Biochemist: Our target is the regulatory protein RecX from Acetobacteraceae, possibly just one domain of it, and the binder is a 64-residue minibinder.

Target: MTMTDAAGRARFTELVKLQTQGRRFLDRDQERKLLEEGLTRYGLTLDEAQGLLRGAAQEGDVAMEAELGASSRQLLRTLADRRNRVARDDFARAVAFYRARAGGALTDAEARRRVKRLMEELDLQPRPSGRILRTRRWYRAIDA

Starting binder: NSPVEIKQLILKVGFQILLAILRSVKDSEENPDEPGALSPEEIKIYKKMADKLMEILIEVAKLQ

Computed backbone of the complex, before any changes:
Amino acid sequence: MTMTDAAGRARFTELVKLQTQGRRFLDRDQERKLLEEGLTRYGLTLDEAQGLLRGAAQEGDVAMEAELGASSRQLLRTLADRRNRVARDDFARAVAFYRARAGGALTDAEARRRVKRLMEELDLQPRPSGRILRTRRWYRAIDA
Amino acid sequence: NSPVEIKQLILKVGFQILLAILRSVKDSEENPDEPGALSPEEIKIYKKMADKLMEILIEVAKLQ
Repeated sequence: MTMTDAAGRARFTELVKLQTQGRRFLDRDQERKLLEEGLTRYGLTLDEAQGLLRGAAQEGDVAMEAELGASSRQLLRTLADRRNRVARDDFARAVAFYRARAGGALTDAEARRRVKRLMEELDLQPRPSGRILRTRRWYRAIDA
Repeated sequence: NSPVEIKQLILKVGFQILLAILRSVKDSEENPDEPGALSPEEIKIYKKMADKLMEILIEVAKLQ
């Protein structure tokens, strides 16, 4: 069953605003569930649901994990050297950016874990670090 | 324009500028003999600019 295009879009936007009220961060699972609602109950195409979700989240200053992930992947690829390695300080900057964009919804450990996962998805390696013995232990300690 | 819309615009534009600076540095380090490549002195300046811009964007992201 389909609603009119305008009614379906307005109703879905209201759902998104209600579901994200008082939140600063929308994770991938929450996004997926909202998109499924848009498709199955509001008669939207995926493109319509995604656009409306993004617009409502932006208006409410709610960071979306998927968009933050996309931005962070661009940053990590740009920070990586030609051997596909990211220095410890550059990794720390990417984590600080990620956490700031998440609006306090994530602890430092949670943000580090997400950025490490992005590194793995991009097949990027940590650069060895240390004053005397250069190791990757700083990176391996992160619980991804 | 709401304060949230202004914040989001600053983050969007500032992030693109940050990526452009970082890409220019990376391209120059990888291809130092290309016409238009940044000199080693310019690379140092651009890296400082990128660090400062990143700090600014982090602070903007924290605004309510």

Where does the binder sit?

Structural biologist: Its two helices cover a mostly helical site, with a hydrophobic patch at target L75, L79 and F97 and charged residues such as D61, R82 and R93 around it. All structures and binding outcomes here are computed rather than measured. Each round is compared with the baseline, the best design so far.

Biochemist: Round one makes two swaps in binder helix 2, A61G and K62E. A61 rests against target A100 and R101, while K62 grazes A100. How does recognition change?

Structural biologist: Predicted recognition worsens greatly. G61 only skims target A100 and G103, E62 stays marginal, and packing on target L75, L79 and F97 thins. Glycine may remove a useful methyl and destabilise the helix, though the swaps aren't separated.

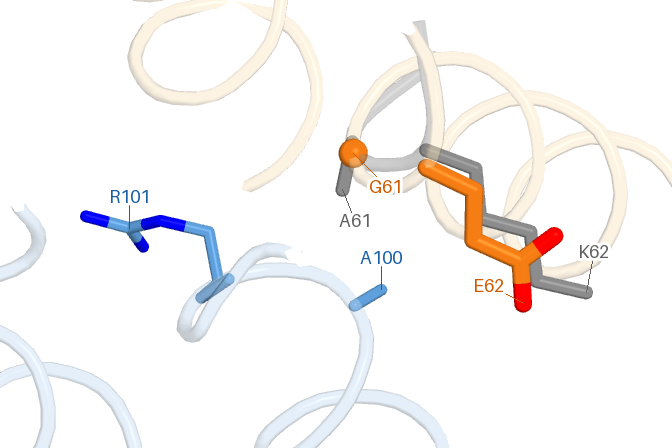
Binder A61G and K62E by target A100 and R101, with old side chains gray, new ones orange and target residues blue. Each close-up shows one of several predicted models, with close polar atoms joined by dashes; the text counts only contacts that most of the models share.

Biochemist: What verdict would you give K26V with D51W? In helix 1, K26 hydrogen-bonds to the target backbone at R77 and A80; in helix 2, D51 forms a salt bridge with target R93.

Structural biologist: Strongly unfavourable; predicted binding goes down. No reliable pose emerges. Neither new side chain can reproduce the old polar contacts, but this round can't show which swap matters.

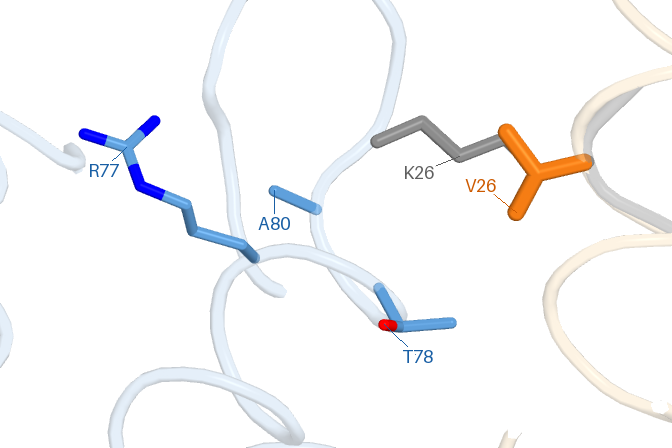
Binder K26V, overlaid on the baseline pose, near target R77, T78 and A80.

Biochemist: Say what Q8S, L18M and R23Q in helix 1 do to the interaction. Q8 hydrogen-bonds to target D61, L18 brushes target L75, and R23 lies against target T78.

Structural biologist: They loosen the modelled interaction. S8, M18 and Q23 only graze target Q58, L75 and T78 respectively, and binder L22 loses its packing with target L79. Shorter side chains at 8 and 23 may lack the reach.

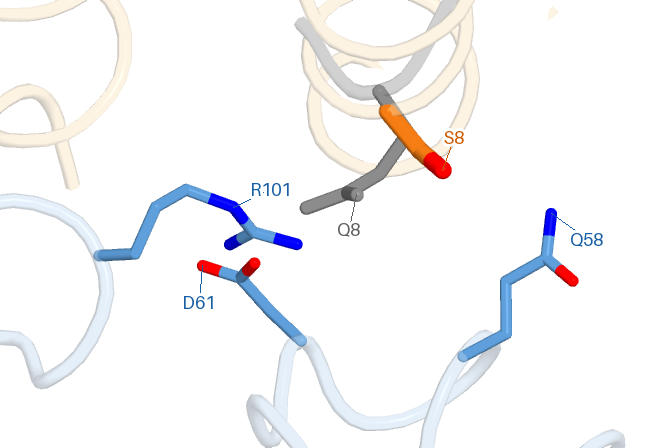
Binder Q8S with target Q58, D61 and R101.

Biochemist: Classify V4S, I58W and K62M for affinity: enhancing, neutral or detrimental? V4 in helix 1 meets target D61; in helix 2, I58 sits on target A96 and F97, and K62 skims A100.

Structural biologist: Predicted to be highly detrimental. The binder can't be placed reliably. Tryptophan may be too large for isoleucine's space, although the other swaps could contribute.

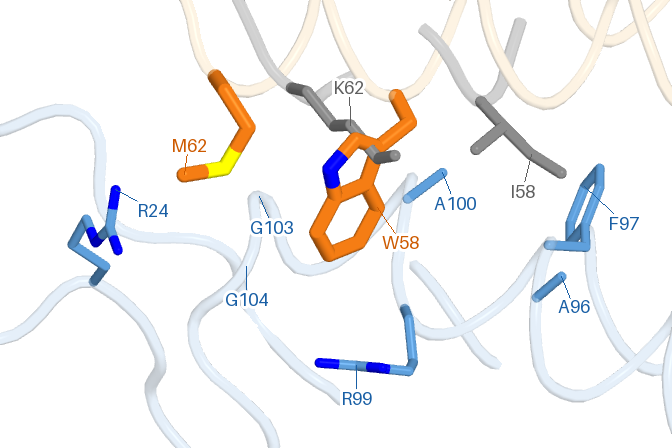
Binder I58W and K62M near target A96, F97 and A100.

Biochemist: How do L22F and E30R in helix 1 alter recognition? L22 nestles against target T78 and L79, and E30 against target R82.

Structural biologist: Modelled recognition worsens sharply. F22 keeps those partners and adds target L75, while R30 hardly reaches target R82. Repulsion between the arginines is plausible, as is an awkward fit for the ring.

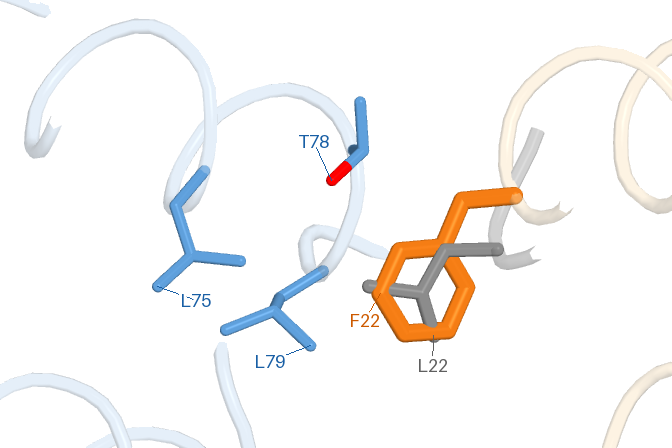
Binder L22F with target L75, T78 and L79.

Biochemist: Your verdict on V4T, L19I and L57A? V4 contacts target D61, L19 in helix 1 covers target Q74 and L75, and L57 in helix 2 brushes target F97.

Structural biologist: Unfavourable; expected binding goes down. T4 and I19 keep those contacts, I19 adds target T78, and A57 has no lasting partner. Trimming 57 may cost hydrophobic cover, but the contacts don't clearly explain the drop.

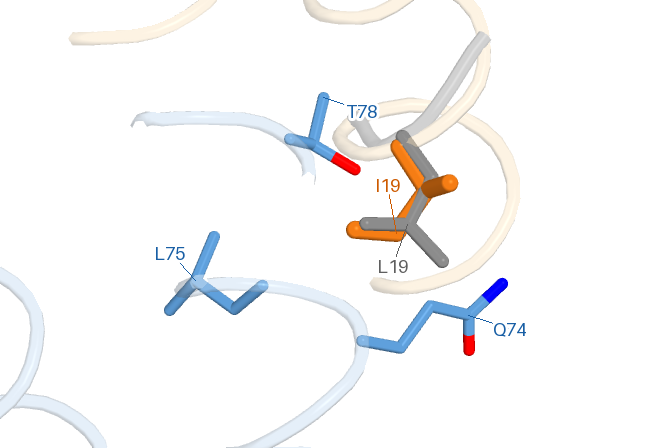
Binder L19I beside target Q74, L75 and T78.

Biochemist: Say what L22M, R23L and L57F do. L22 and R23 share target T78, L22 also meets target L79, and L57 grazes target F97.

Structural biologist: They loosen the predicted interaction. Yet M22 adds target L75, L23 retains T78, and F57 presses on target F97 and R101. The contacts leave this unexplained; extra packing needn't mean a better fit.

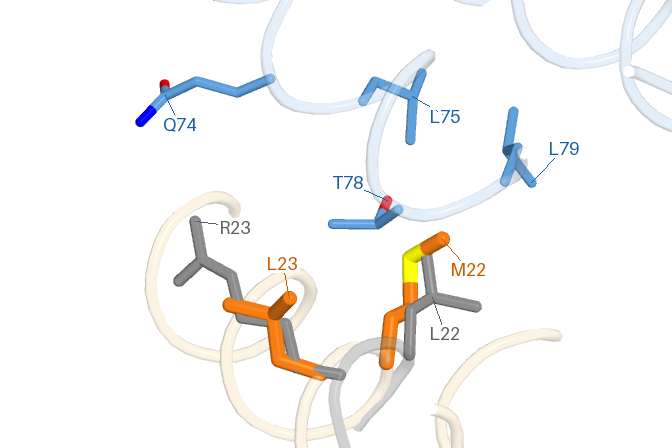
Binder L22M and R23L with target Q74, L75, T78 and L79.

Biochemist: How would you classify L9I with D51S? L9 in helix 1 has no regular target partner, and D51 has its salt bridge to target R93.

Structural biologist: Enhancing for predicted affinity, so both enter the baseline. I9 stays off the interface and S51 just brushes target R93, but binder M54 now packs against R93 and binder L57 against target F97. Helix 2 may settle more snugly, and the salt bridge appears dispensable.

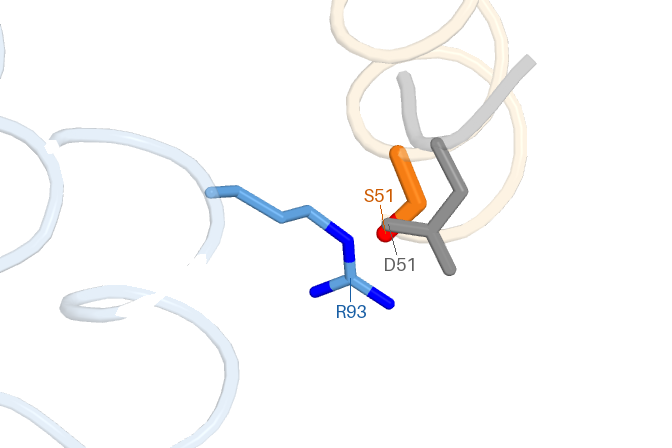
Binder D51S beside target R93.

Biochemist: How do S39N, S51Y and K62E alter recognition? S39, in a binder loop, makes no lasting contact; S51 and K62 only skim target R93 and A100 respectively.

Structural biologist: Predicted recognition improves, and all three carry forward. Y51 hydrogen-bonds to target D90 and lies against R93, while N39 remains unengaged. Binder E62 and I58 gain packing on target A100, and binder R23 and K26 on target T78. Tyrosine plausibly helps by offering arginine a flat face and aspartate a hydroxyl, though it isn't isolated. Since K62E is tolerated here, A61G looks the likelier problem in round one.

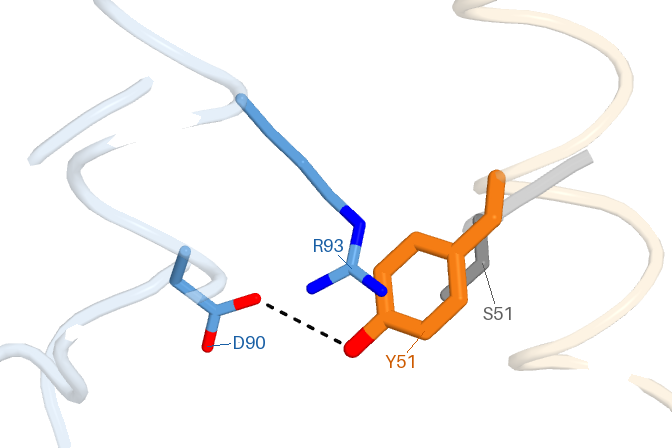
Binder S51Y with target D90 and R93.

Biochemist: What verdict for V4I and D27S in helix 1? V4 leans on target D61, and D27 has no consistent target contact.

Structural biologist: Favourable; computed binding goes up, and this becomes the baseline. I4 still meets target D61, and S27 stays unengaged. Binder Q8 moves its hydrogen bond from target D61 to the backbone of Q58. The larger isoleucine might adjust how this helix end sits, but either swap could be responsible.

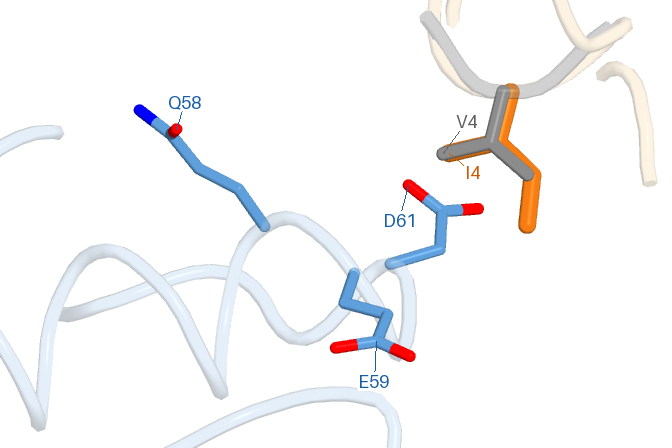
Binder V4I near target Q58, E59 and D61.

Biochemist: Say what L19N and M54I do. L19 now rests on target Q74, while M54 in helix 2 spans target L75, R93 and F97.

Structural biologist: They greatly loosen the modelled interaction. There's no dependable pose to inspect. Asparagine brings polarity beside the hydrophobic patch, and branched isoleucine may not follow methionine's flexible path.

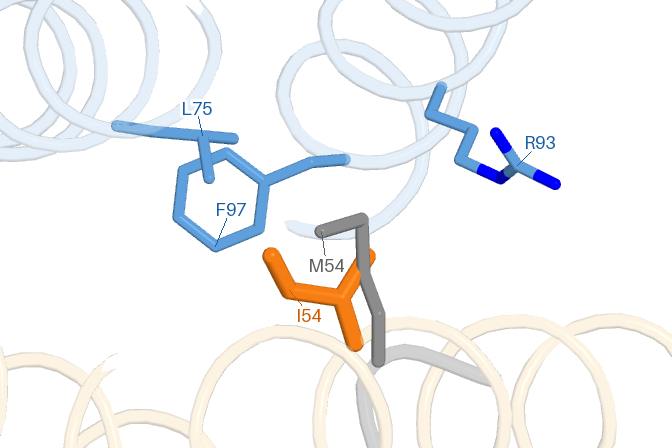
Binder M54I among target L75, R93 and F97.

Biochemist: Classify F15R, R23G and E29L, all in helix 1. F15 sits against target S71, L75 and F97, R23 meets target T78, and E29 grazes target R82.

Structural biologist: Severely detrimental to predicted affinity. No convincing pose remains. Putting a charge into the hydrophobic patch is a likely cost, and glycine may also weaken the helix.

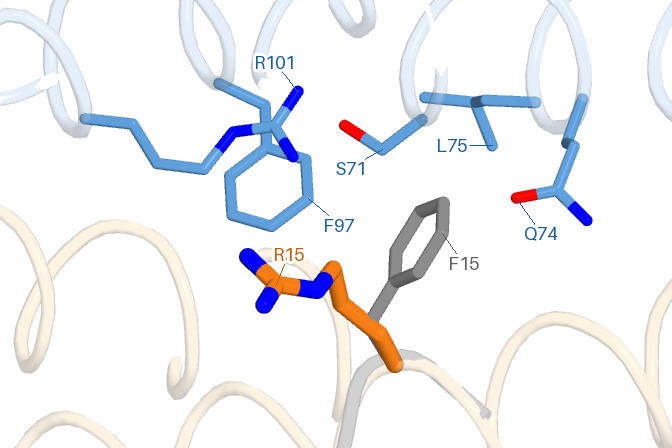
Binder F15R, overlaid on the baseline pose, near target S71, L75 and F97.

Biochemist: How do Q8E and E30F alter recognition? Q8 lies against target Q58 and hydrogen-bonds to its backbone; E30 contacts target R82.

Structural biologist: Computed recognition worsens. F30 packs against target D81 and R82, with a backbone hydrogen bond to R82, but E8 puts negative charge near target D61. That repulsion and the lost Q58 bond may outweigh any gain.

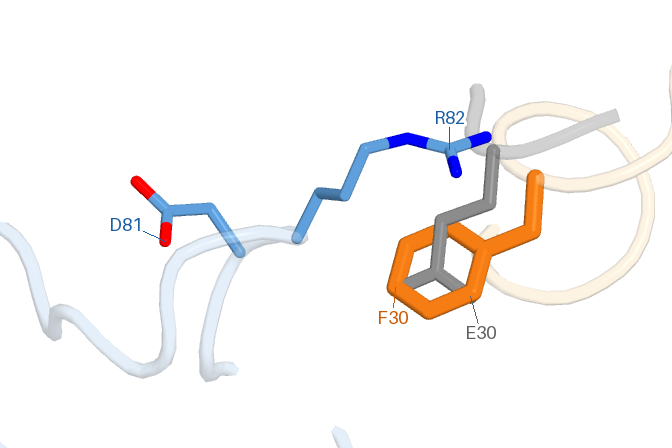
Binder E30F beside target D81 and R82.

Biochemist: Your verdict on F15Y, E29L and M54I? F15 and M54 share target L75 and F97, also reaching S71 and R93 respectively, and E29 brushes target R82.

Structural biologist: Unfavourable; predicted binding falls steeply. The binder's placement becomes uncertain. Burying tyrosine's hydroxyl could be costly, but M54I and E29L each appeared in an earlier large drop, so F15Y can't be singled out.

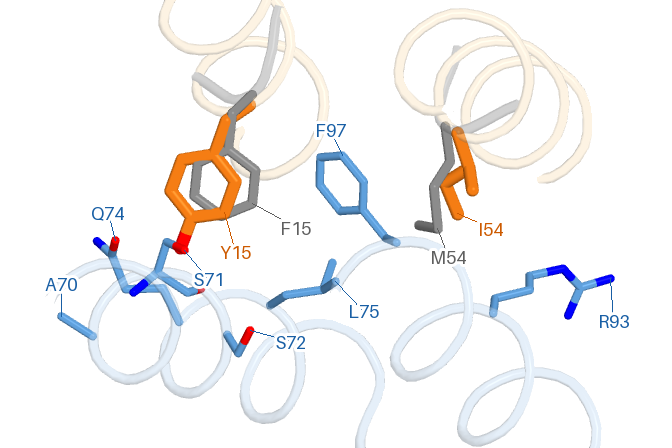
Binder F15Y and M54I, overlaid on the baseline pose, near target S71, L75, R93 and F97.

Biochemist: Say what Q8F, E62Q and Q64R do. Q8 holds target Q58, E62 rests on target A100, and Q64, at the binder's tail, now has no regular partner.

Structural biologist: They loosen the expected interaction drastically. No trustworthy pose appears. Phenylalanine can't make glutamine's hydrogen bond, which may matter, and the more positive tail might suit this arginine-rich site poorly.

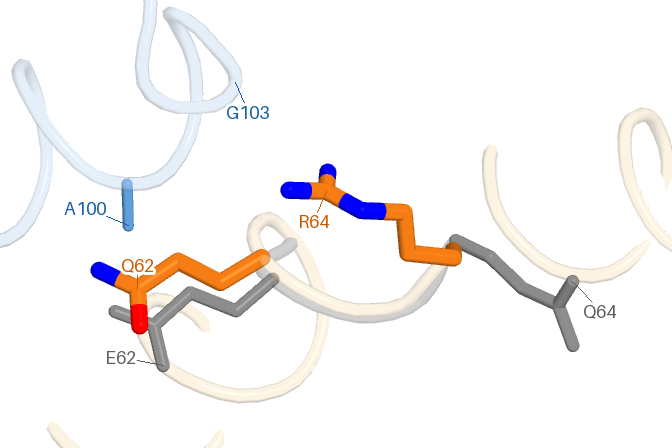
Binder E62Q and Q64R, overlaid on the baseline pose, by target A100 and G103.

Biochemist: Classify K26D with L57F. K26 lies along target T78 and hydrogen-bonds to the backbone of A80; L57 sits on target F97.

Structural biologist: Highly detrimental to modelled affinity. The pose is unresolved. Aspartate can't replace lysine as a donor to a backbone carbonyl. L57F kept a pose in round seven, whereas both variants replacing K26 lose theirs, which points tentatively to the lysine.

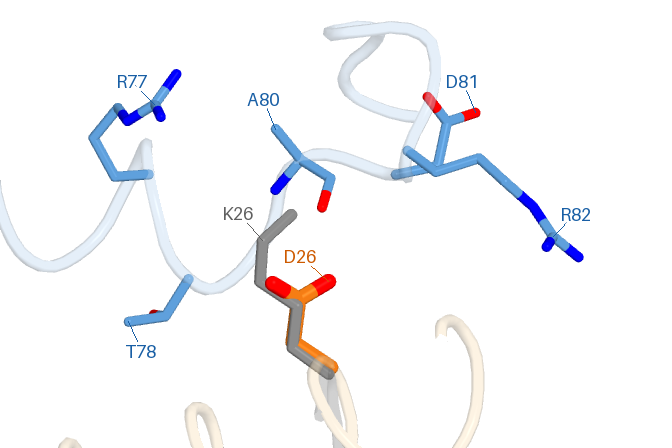
Binder K26D, overlaid on the baseline pose, near target T78, A80 and D81.

Biochemist: Which design comes out best overall?

Structural biologist: The round ten design, carrying V4I, L9I, D27S, S39N, D51Y and K62E. It is predicted to bind far better than the start, with a confidently modelled interface.

Final binder: NSPIEIKQIILKVGFQILLAILRSVKSSEENPDEPGALNPEEIKIYKKMAYKLMEILIEVAELQ

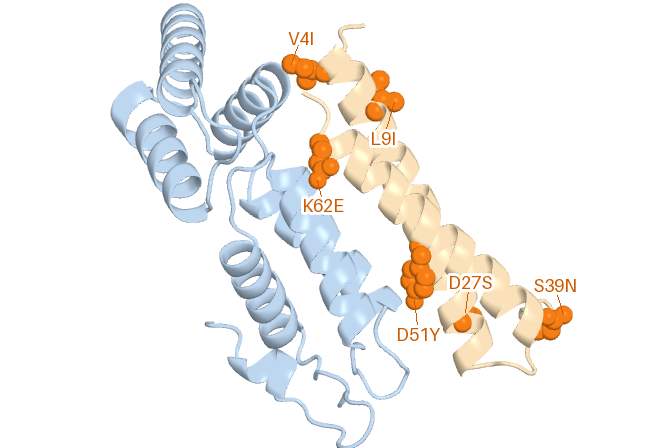
The whole final complex, with the target pale blue, the binder pale orange and side chains that differ from the start as orange spheres.

Biochemist: So what does this target want from a binder?

Structural biologist: The predictions favour a hydrophobic centre, with binder F15, L22, M54, L57 and I58 covering target L75, L79 and F97, flanked by binder L19 and a small A61. Around it they favour hydrogen-bond donors: binder Q8 and K26 for the target backbone, and Y51 for target D90, with its ring against R93. Binder I4 and positively charged K7 meet target D61, while the long side chains of binder R23, E30 and E62 reach target T78, R82 and A100 respectively.

Because the swaps come in groups, the cautions are inferences. In the binder, the predictions lean against polar groups at 15 or 19, extra bulk at 22 or 58, branching at 54, glycine in the helices, losing lysine at 26, and like charges facing target D61 or R82.